Interviewer: The starting design is a 65-residue minibinder against a MarR family transcriptional regulator from Jonesia.

Target: MNERARPQSTTQHAHVTVSLHHIVALIDAYADARLTADFGVSFSEYHVIAVLFDEEPTDVTGLASCLGISKAAVSKRLPSLVRSGLVTTNPDPDHGRRILITLTDQARAIVAQAAPQLEAEFHNTLADSGVDLTHLNTDLTRLIAILERTMTPQGEHS

Starting design: SEEERAEAFLEALLEFSQGMLEKGYDIDKVEKLFKQQVKIYSEMNADDEVVRKGDERFSEFRRRQ

Predicted starting complex, target first:
């Protein structure tokens, strides 16, 4: 009898987490395709300039923290971002080897145009779907808050 | 290390790929999404090697299906 205490609930939870990851993957792929086609930037380039739009000027350490990647990865990416005309780097002679990163006017224009366009396209895609985005966002926000309270982030001790 | 992070990423992504197959998604569609996520990770982290490792790992994963 008690052998039955498990599978249905666990299976439903596993499907939700797979579905959430699948949705993010689909959104990322959609955004990458649209950003490339309409603005000539990849999703990963867009992510950097969108973060900088809110956080500039920042240094390599600050940008790495905001993006959740290593300082080494940021440092490796900077030359191509400069070559693409998306960012400018300026040494800070008063702070040793500190590099300040700011957006170019081109990158500012991309973020200002792309962010509302992508949001509108997402909403329009779902407009007649029967999905209530307000309730969905409420539930997702609540889930985020619960998970942040009850789960220890990876690397908390390191 | 960057190598350990990339391996952890690929392991997690293969686990989600398995979950998608268990939900009945087509393996060719799963592979397309897997490769797209590896491409984004590669670009975000400036890690070109993860693309080659990802292709190898998914080929092995596919053979086990």
């Amino acid at each position: 009898m008690n052998e039955r205490a498990r599978p249905q609930s666990t299976t439903q939870h596993a499907h939700v987490t797979v579905s959430l990851h699948h949705i993010v993957a689909l959104i990322d792929a959609y955004a990458d395709a649209r950003l490339t086609a309409d603005f000539g930037v990849s999703f990963s380039e867009y992510h950097v300039i969108a973060v900088l739009f809110d956080e500039e000027p920042t240094d390599v350490t600050g940008l790495a923290s905001c993006l959740g990647i290593s300082k080494a990865a940021v440092s490796k990416r900077l030359p191509s971002l400069v070559r693409s005309g998306l960012v400018t780097t300026n040494p800070d002679p008063d702070h040793g080897r500190r590099i300040l990163i700011t957006l170019t006017d081109q990158a500012r224009a991309i973020v200002a145009q792309a962010a509302p366009q992508l949001e509108a396209e997402f909403h329009n895609t779902l407009a007649d779907s029967g999905v209530d985005l307000t309730h969905l966002n409420t539930d997702l926000t609540r889930l985020i808050a619960i998970l942040e309270r009850t789960m220890t982030p990876q690397g908390e001790h390191s | 290390s960057e190598e350990e992070r990339a391996e952890a990423f690929l392991e997690a992504l293969l686990e989600f790929s398995q979950g998608m197959l268990e939900k009945g998604y087509d393996i060719d569609k799963v592979e397309k999404l897997f490769k797209q996520q590896v491409k984004i990770y590669s670009e975000m982290n400036a890690d070109d090697e993860v693309v080659r490792k990802g292709d190898e790992r998914f080929s092995e994963f596919r053979r086990r299906q």

How does it sit?

Designer: Its first helix and the following loop lie against target V18, S19, H21 and H22. Its second helix runs along target A25 to D32, then reaches F43, S44, H47, L67 and R77. All the structures and binding outcomes here come from computation, not from measurement.

Interviewer: The first trial is M44K. What does that methionine touch?

Designer: Target S44, H47 and L67, with a backbone hydrogen bond to R77. The edit is expected to hurt, and the variant has no reliable placement. Lysine probably brings a charge where an uncharged side chain fits better.

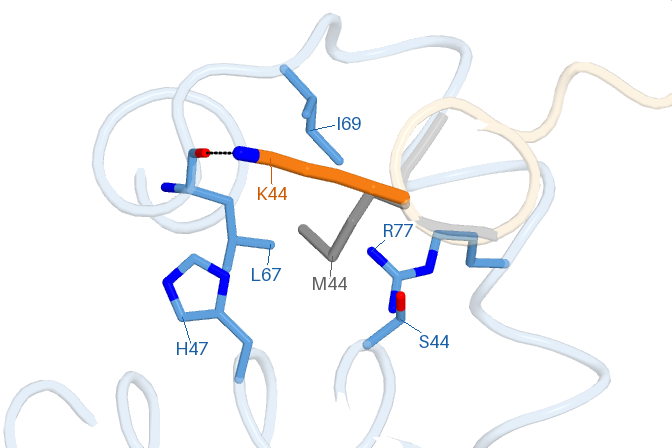
M44K beside target S44, H47, L67 and R77, with the old side chain gray, the new one orange and target residues blue. Only one of the repeated predictions is pictured each time, with dashes for its possible hydrogen bonds; the text counts only contacts that most of the models share.

Interviewer: What about its neighbor, with E43S?

Designer: Binder E43 hydrogen-bonds to target S44 and, through the backbone, to R77, but sits near the like charge of D32. Serine is predicted to destabilize the complex, leaving the pose uncertain. Removing the repulsion apparently isn't enough when so little side chain remains.

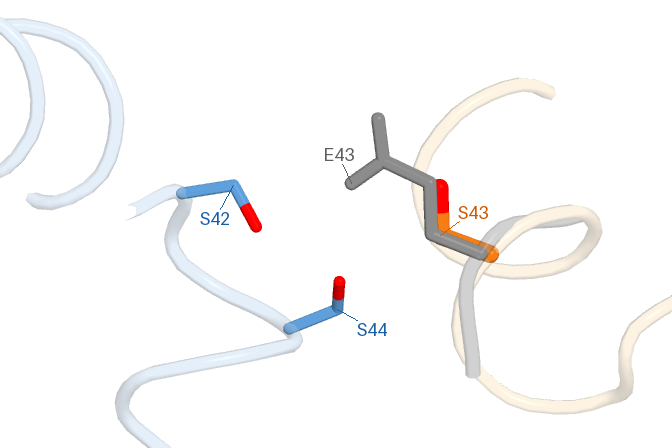
E43S with target S42 and S44.

Interviewer: And Y25H, in the binder's loop?

Designer: The tyrosine rests on target H22 and hydrogen-bonds to it. Histidine is expected to help, so it enters the parent sequence, the best design so far. The hydrogen bond goes, the packing stays, and binder L33 gains contact with target A25. A smaller ring may let the neighboring helix settle closer.

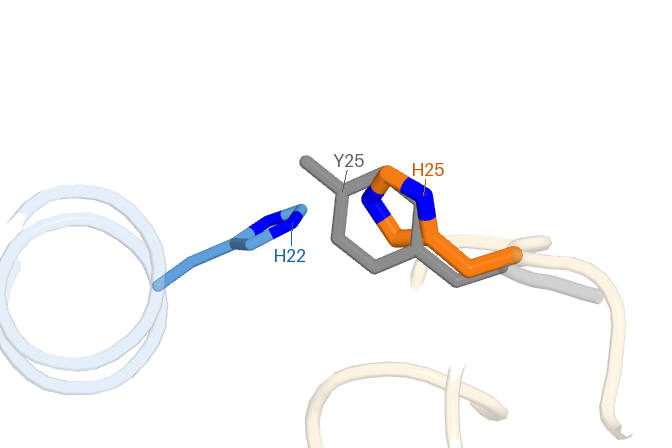
Y25H with target H22.

Interviewer: What happens with E2D?

Designer: Binder E2 only grazes target S70, A72 and K76. Predicted binding is essentially unchanged, and the edit isn't kept. The shorter aspartate makes no lasting contact, suggesting that this position contributes little.

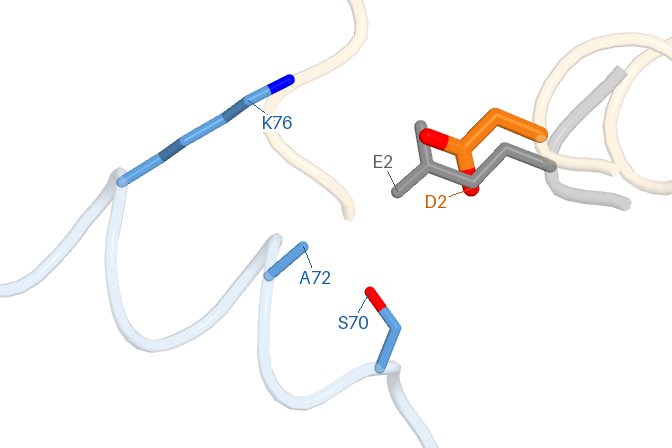
E2D with target S70, A72 and K76.

Interviewer: How about two edits together, R5E+M44L?

Designer: Binder R5 hydrogen-bonds to the backbone of target G68, and M44 lies against target S44, H47 and L67. The pair is expected to hurt, and no dependable pose emerges. Glutamate can't donate that hydrogen bond, and branched leucine may fit differently from methionine, but the blame can't be assigned to either.

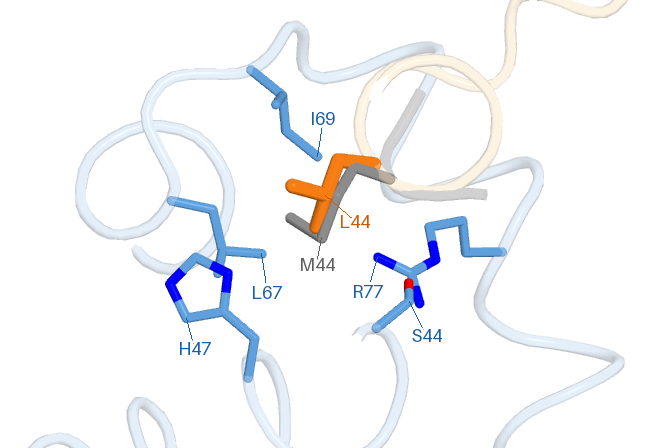
M44L with target S44, H47, L67 and I69.

Interviewer: What does M20R do?

Designer: Binder M20 leans on target H22. Arginine there is predicted to destabilize the complex severely, and the binder's placement becomes unclear. Methionine can lie flat on a histidine ring, whereas a bulky charged group may be hard to accommodate away from water.

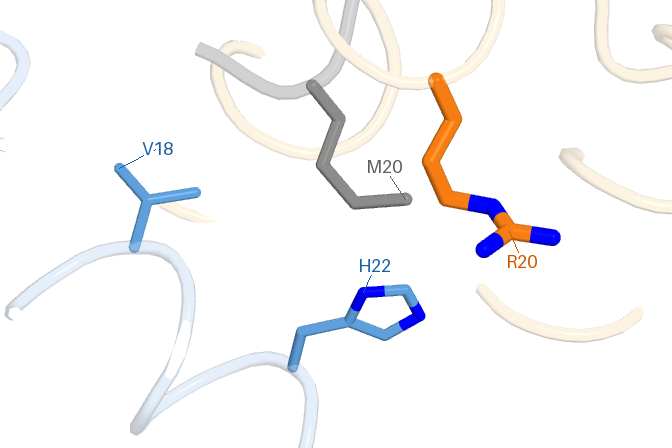
M20R with target V18 and H22.

Interviewer: And reversing a charge with E22K?

Designer: Binder E22 just brushes target H15. The edit is expected to make little difference, so the parent sequence stands. Lysine finds no consistent partner, and binder F16 loses its contact with target H22. The position seems peripheral in this pose.

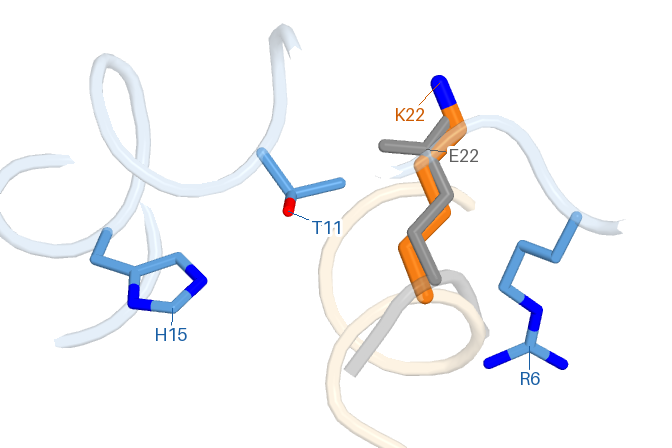
E22K with target R6, T11 and H15.

Interviewer: On the second helix, what about Q37K?

Designer: The glutamine sits against target A25 and hydrogen-bonds to D28. Lysine is expected to hurt. It still touches A25, but the D28 bond disappears, as does binder L33's contact with A25. Despite the opposite charges, no salt bridge forms, so the amide's geometry probably suits this spot better.

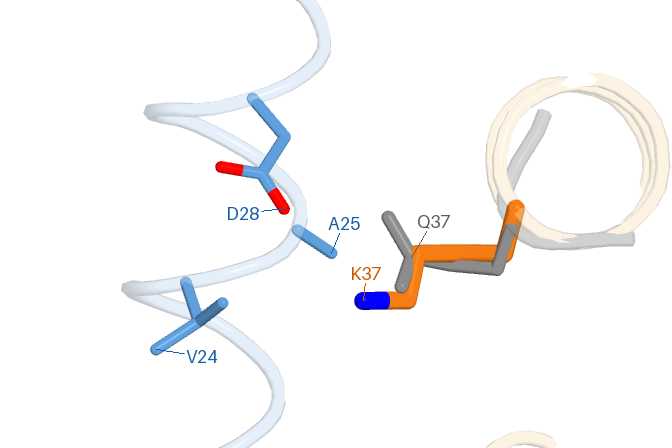
Q37K with target V24, A25 and D28.

Interviewer: How does L33M fare?

Designer: The leucine covers target A25 and L26, a small nonpolar patch. The swap is predicted to destabilize the complex, with no trustworthy pose. Methionine is also hydrophobic, so leucine's compact, branched shape may be what matters.

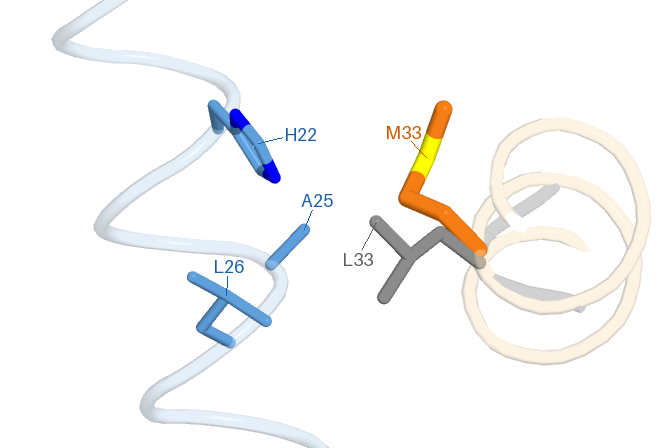
L33M laid onto the earlier design's pose, with target H22, A25 and L26.

Interviewer: What about K23F?

Designer: Binder K23 lies along target V18 and hydrogen-bonds to S19. Phenylalanine is expected to hurt. Its ring touches target H15 and V18, but the S19 bond is gone and binder L33 slips off target A25. The new packing doesn't seem to repay those losses.

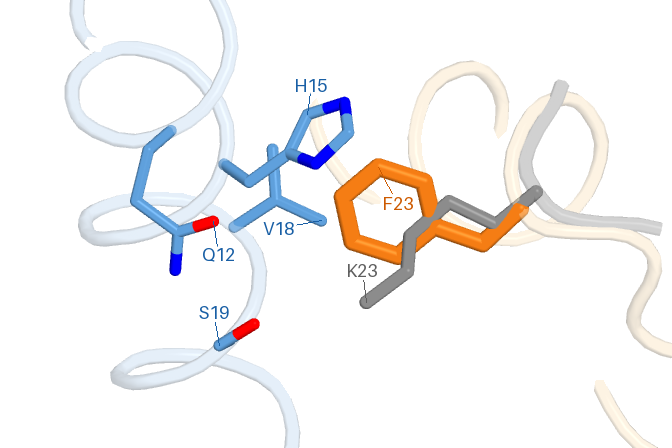
K23F with target H15, V18 and S19.

Interviewer: And I40H?

Designer: Binder I40 nestles against target D28 and F43. With histidine, the complex is predicted to be destabilized, and its arrangement is uncertain. A flat, polar ring is probably a poor substitute for an aliphatic side chain beside that phenylalanine.

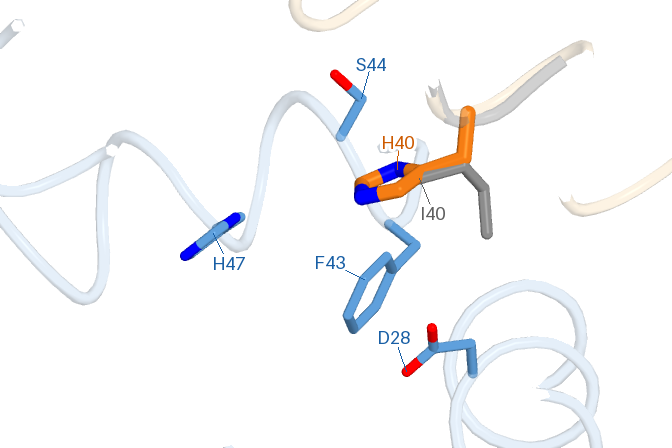
I40H with target D28, F43, S44 and H47.

Interviewer: Back at position 33, what does L33Y give?

Designer: The parent sequence still has leucine on target A25 and L26. Tyrosine is expected to hurt, and the binder has no clear placement. With both a flexible chain and a large ring doing worse, a close fit to leucine's shape seems likely.

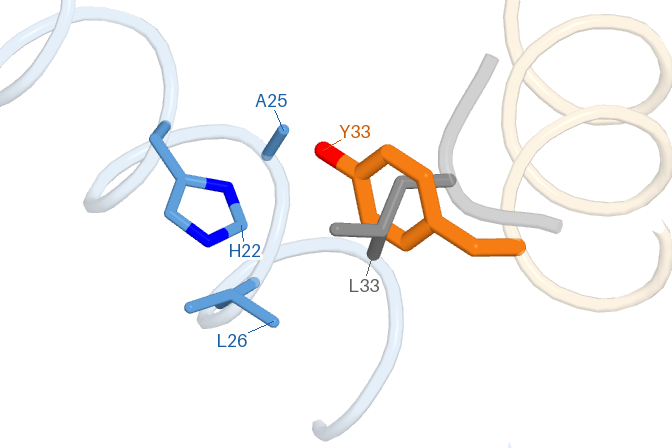
L33Y with target H22, A25 and L26.

Interviewer: What about E43R?

Designer: In this parent sequence, binder E43 has a backbone hydrogen bond to target R77. Arginine is expected to hurt badly, leaving no convincing pose. It might look like a partner for target D32, but it could also bring a positive charge close to R77.

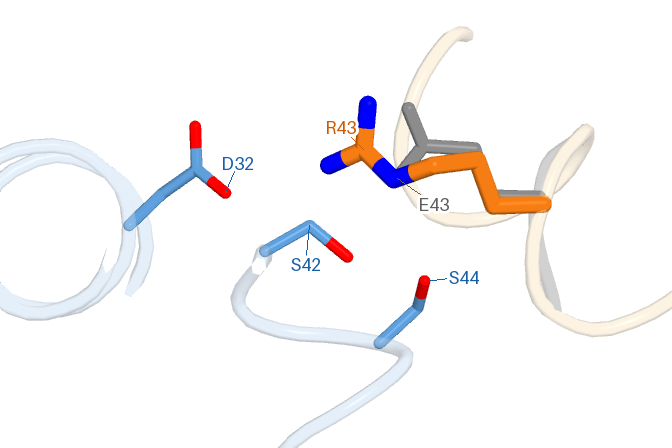
E43R laid onto the earlier design's pose, with target D32, S42 and S44.

Interviewer: And adding a hydroxyl with F16Y?

Designer: Binder F16 rests on target H21 and H22. Tyrosine is predicted to stabilize the complex and joins the parent sequence. The ring now meets target V18 and H21, while binder K23 loses V18. It may simply sit better there, though no new hydrogen bond appears and the contacts don't fully explain the gain.

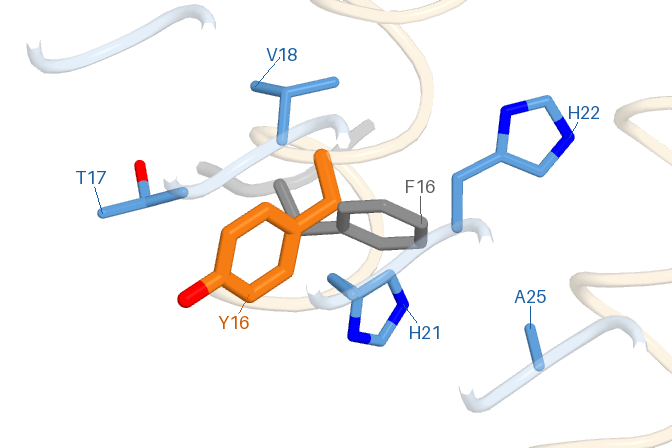
F16Y with target V18, H21 and H22.

Interviewer: What does E43F do?

Designer: Here the glutamate hydrogen-bonds to target S44 and, through the backbone, to R77. Phenylalanine is expected to help and is carried forward. It keeps the backbone bond and presses against target S44, E45 and R77. Binder S42 gains a backbone hydrogen bond to R77, binder D48 forms a salt bridge with it, and binder M44 trades target S44 for V48. The ring probably supplies a broad, uncharged surface that holds the arginine within reach of those partners, which serine or another arginine would not.

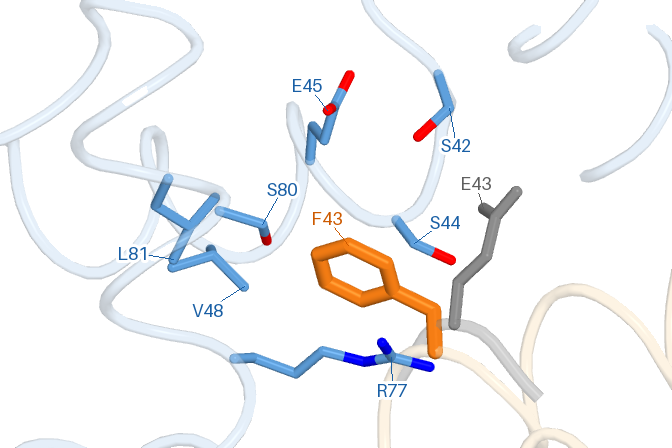
E43F with target S44, E45, V48 and R77.

Interviewer: How about K23Q+Q36N?

Designer: Binder K23 now touches target H15 and hydrogen-bonds to S19, while Q36 lies against target A29 and D32. Together the edits are predicted to stabilize the complex, and both are kept. Q23 settles on target V18, N36 retains only A29, and binder M44 regains target S44. Shorter side chains may let the helices seat better, but neither edit can be credited alone.

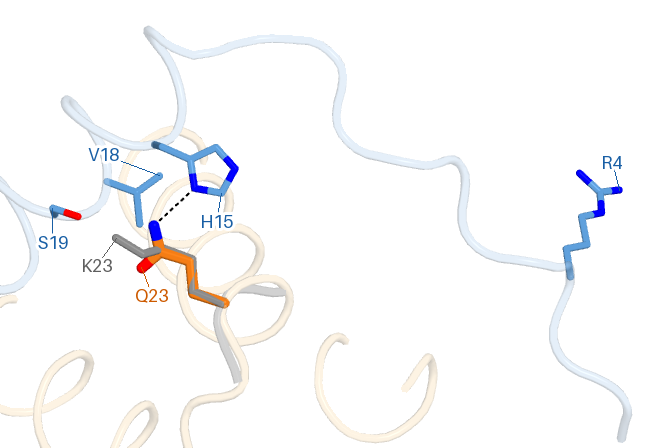
K23Q with target H15, V18 and S19.

Interviewer: And F43N?

Designer: Binder F43 lies against target S44, E45 and R77, with the backbone bond to R77. Asparagine is predicted to destabilize the complex greatly. That bond survives, but the ring's packing vanishes, and binder S42, A46 and D48 all lose their contacts with R77. This supports the idea that the ring organizes the site in a way a small polar side chain cannot.

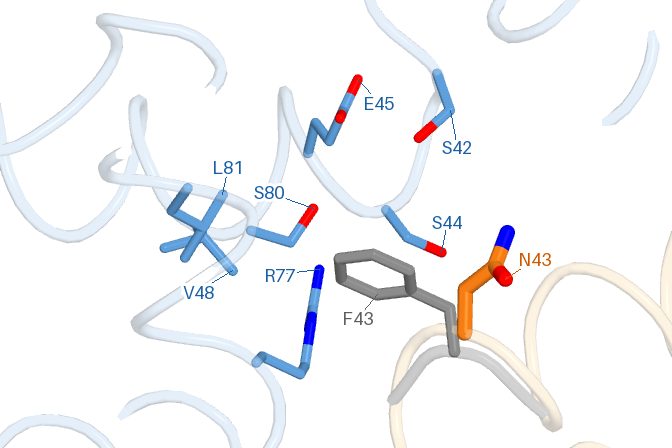
F43N with target S44, E45, V48 and R77.

Interviewer: Which design comes out best overall?

Designer: The one carrying F16Y+K23Q+Y25H+Q36N+E43F. It is predicted to bind far better than the starting design, and its modelled interface is a confident one.

Final design: SEEERAEAFLEALLEYSQGMLEQGHDIDKVEKLFKNQVKIYSFMNADDEVVRKGDERFSEFRRRQ

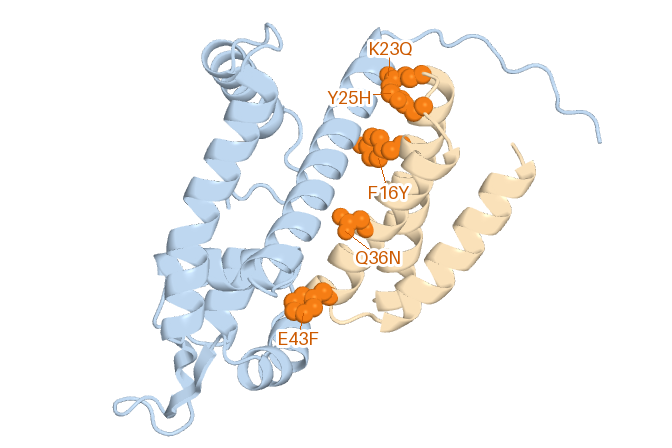
The whole final complex, with the target pale blue, the binder pale orange and side chains that differ from the start as orange spheres.

Interviewer: So what does this target want from a binder?

Designer: Along the target stretch from T17 to H22, the predictions favor uncharged packing: binder Y16 against T17, V18 and H21, with M20 and the small ring of H25 on H22. Binder Q23 covers target V18, though its support comes only alongside N36, which sits on target A29. At the edge, binder E22 ends up in a salt bridge with target R6, although reversing its charge earlier mattered little.

In the middle, they favor close-fitting side chains: leucine at binder 33 for target A25 and L26, glutamine at 37 to hydrogen-bond to D28, and isoleucine at 40 against the target's F43. Binder K39 pairs with target D32.

Around target R77, they favor an aromatic ring at binder 43, supported by a backbone bond from binder S42, packing from A46 and a salt bridge from D48. Beside it, binder M44 spans target S44, H47, V48, L67 and I69.

They argue against positive charges at binder 20, 37, 43 and 44, small polar residues at 43, reshaping 33 or 40, and phenylalanine at 23. Here, a snug uncharged fit generally looks more promising than a charge added because an opposite one lies nearby.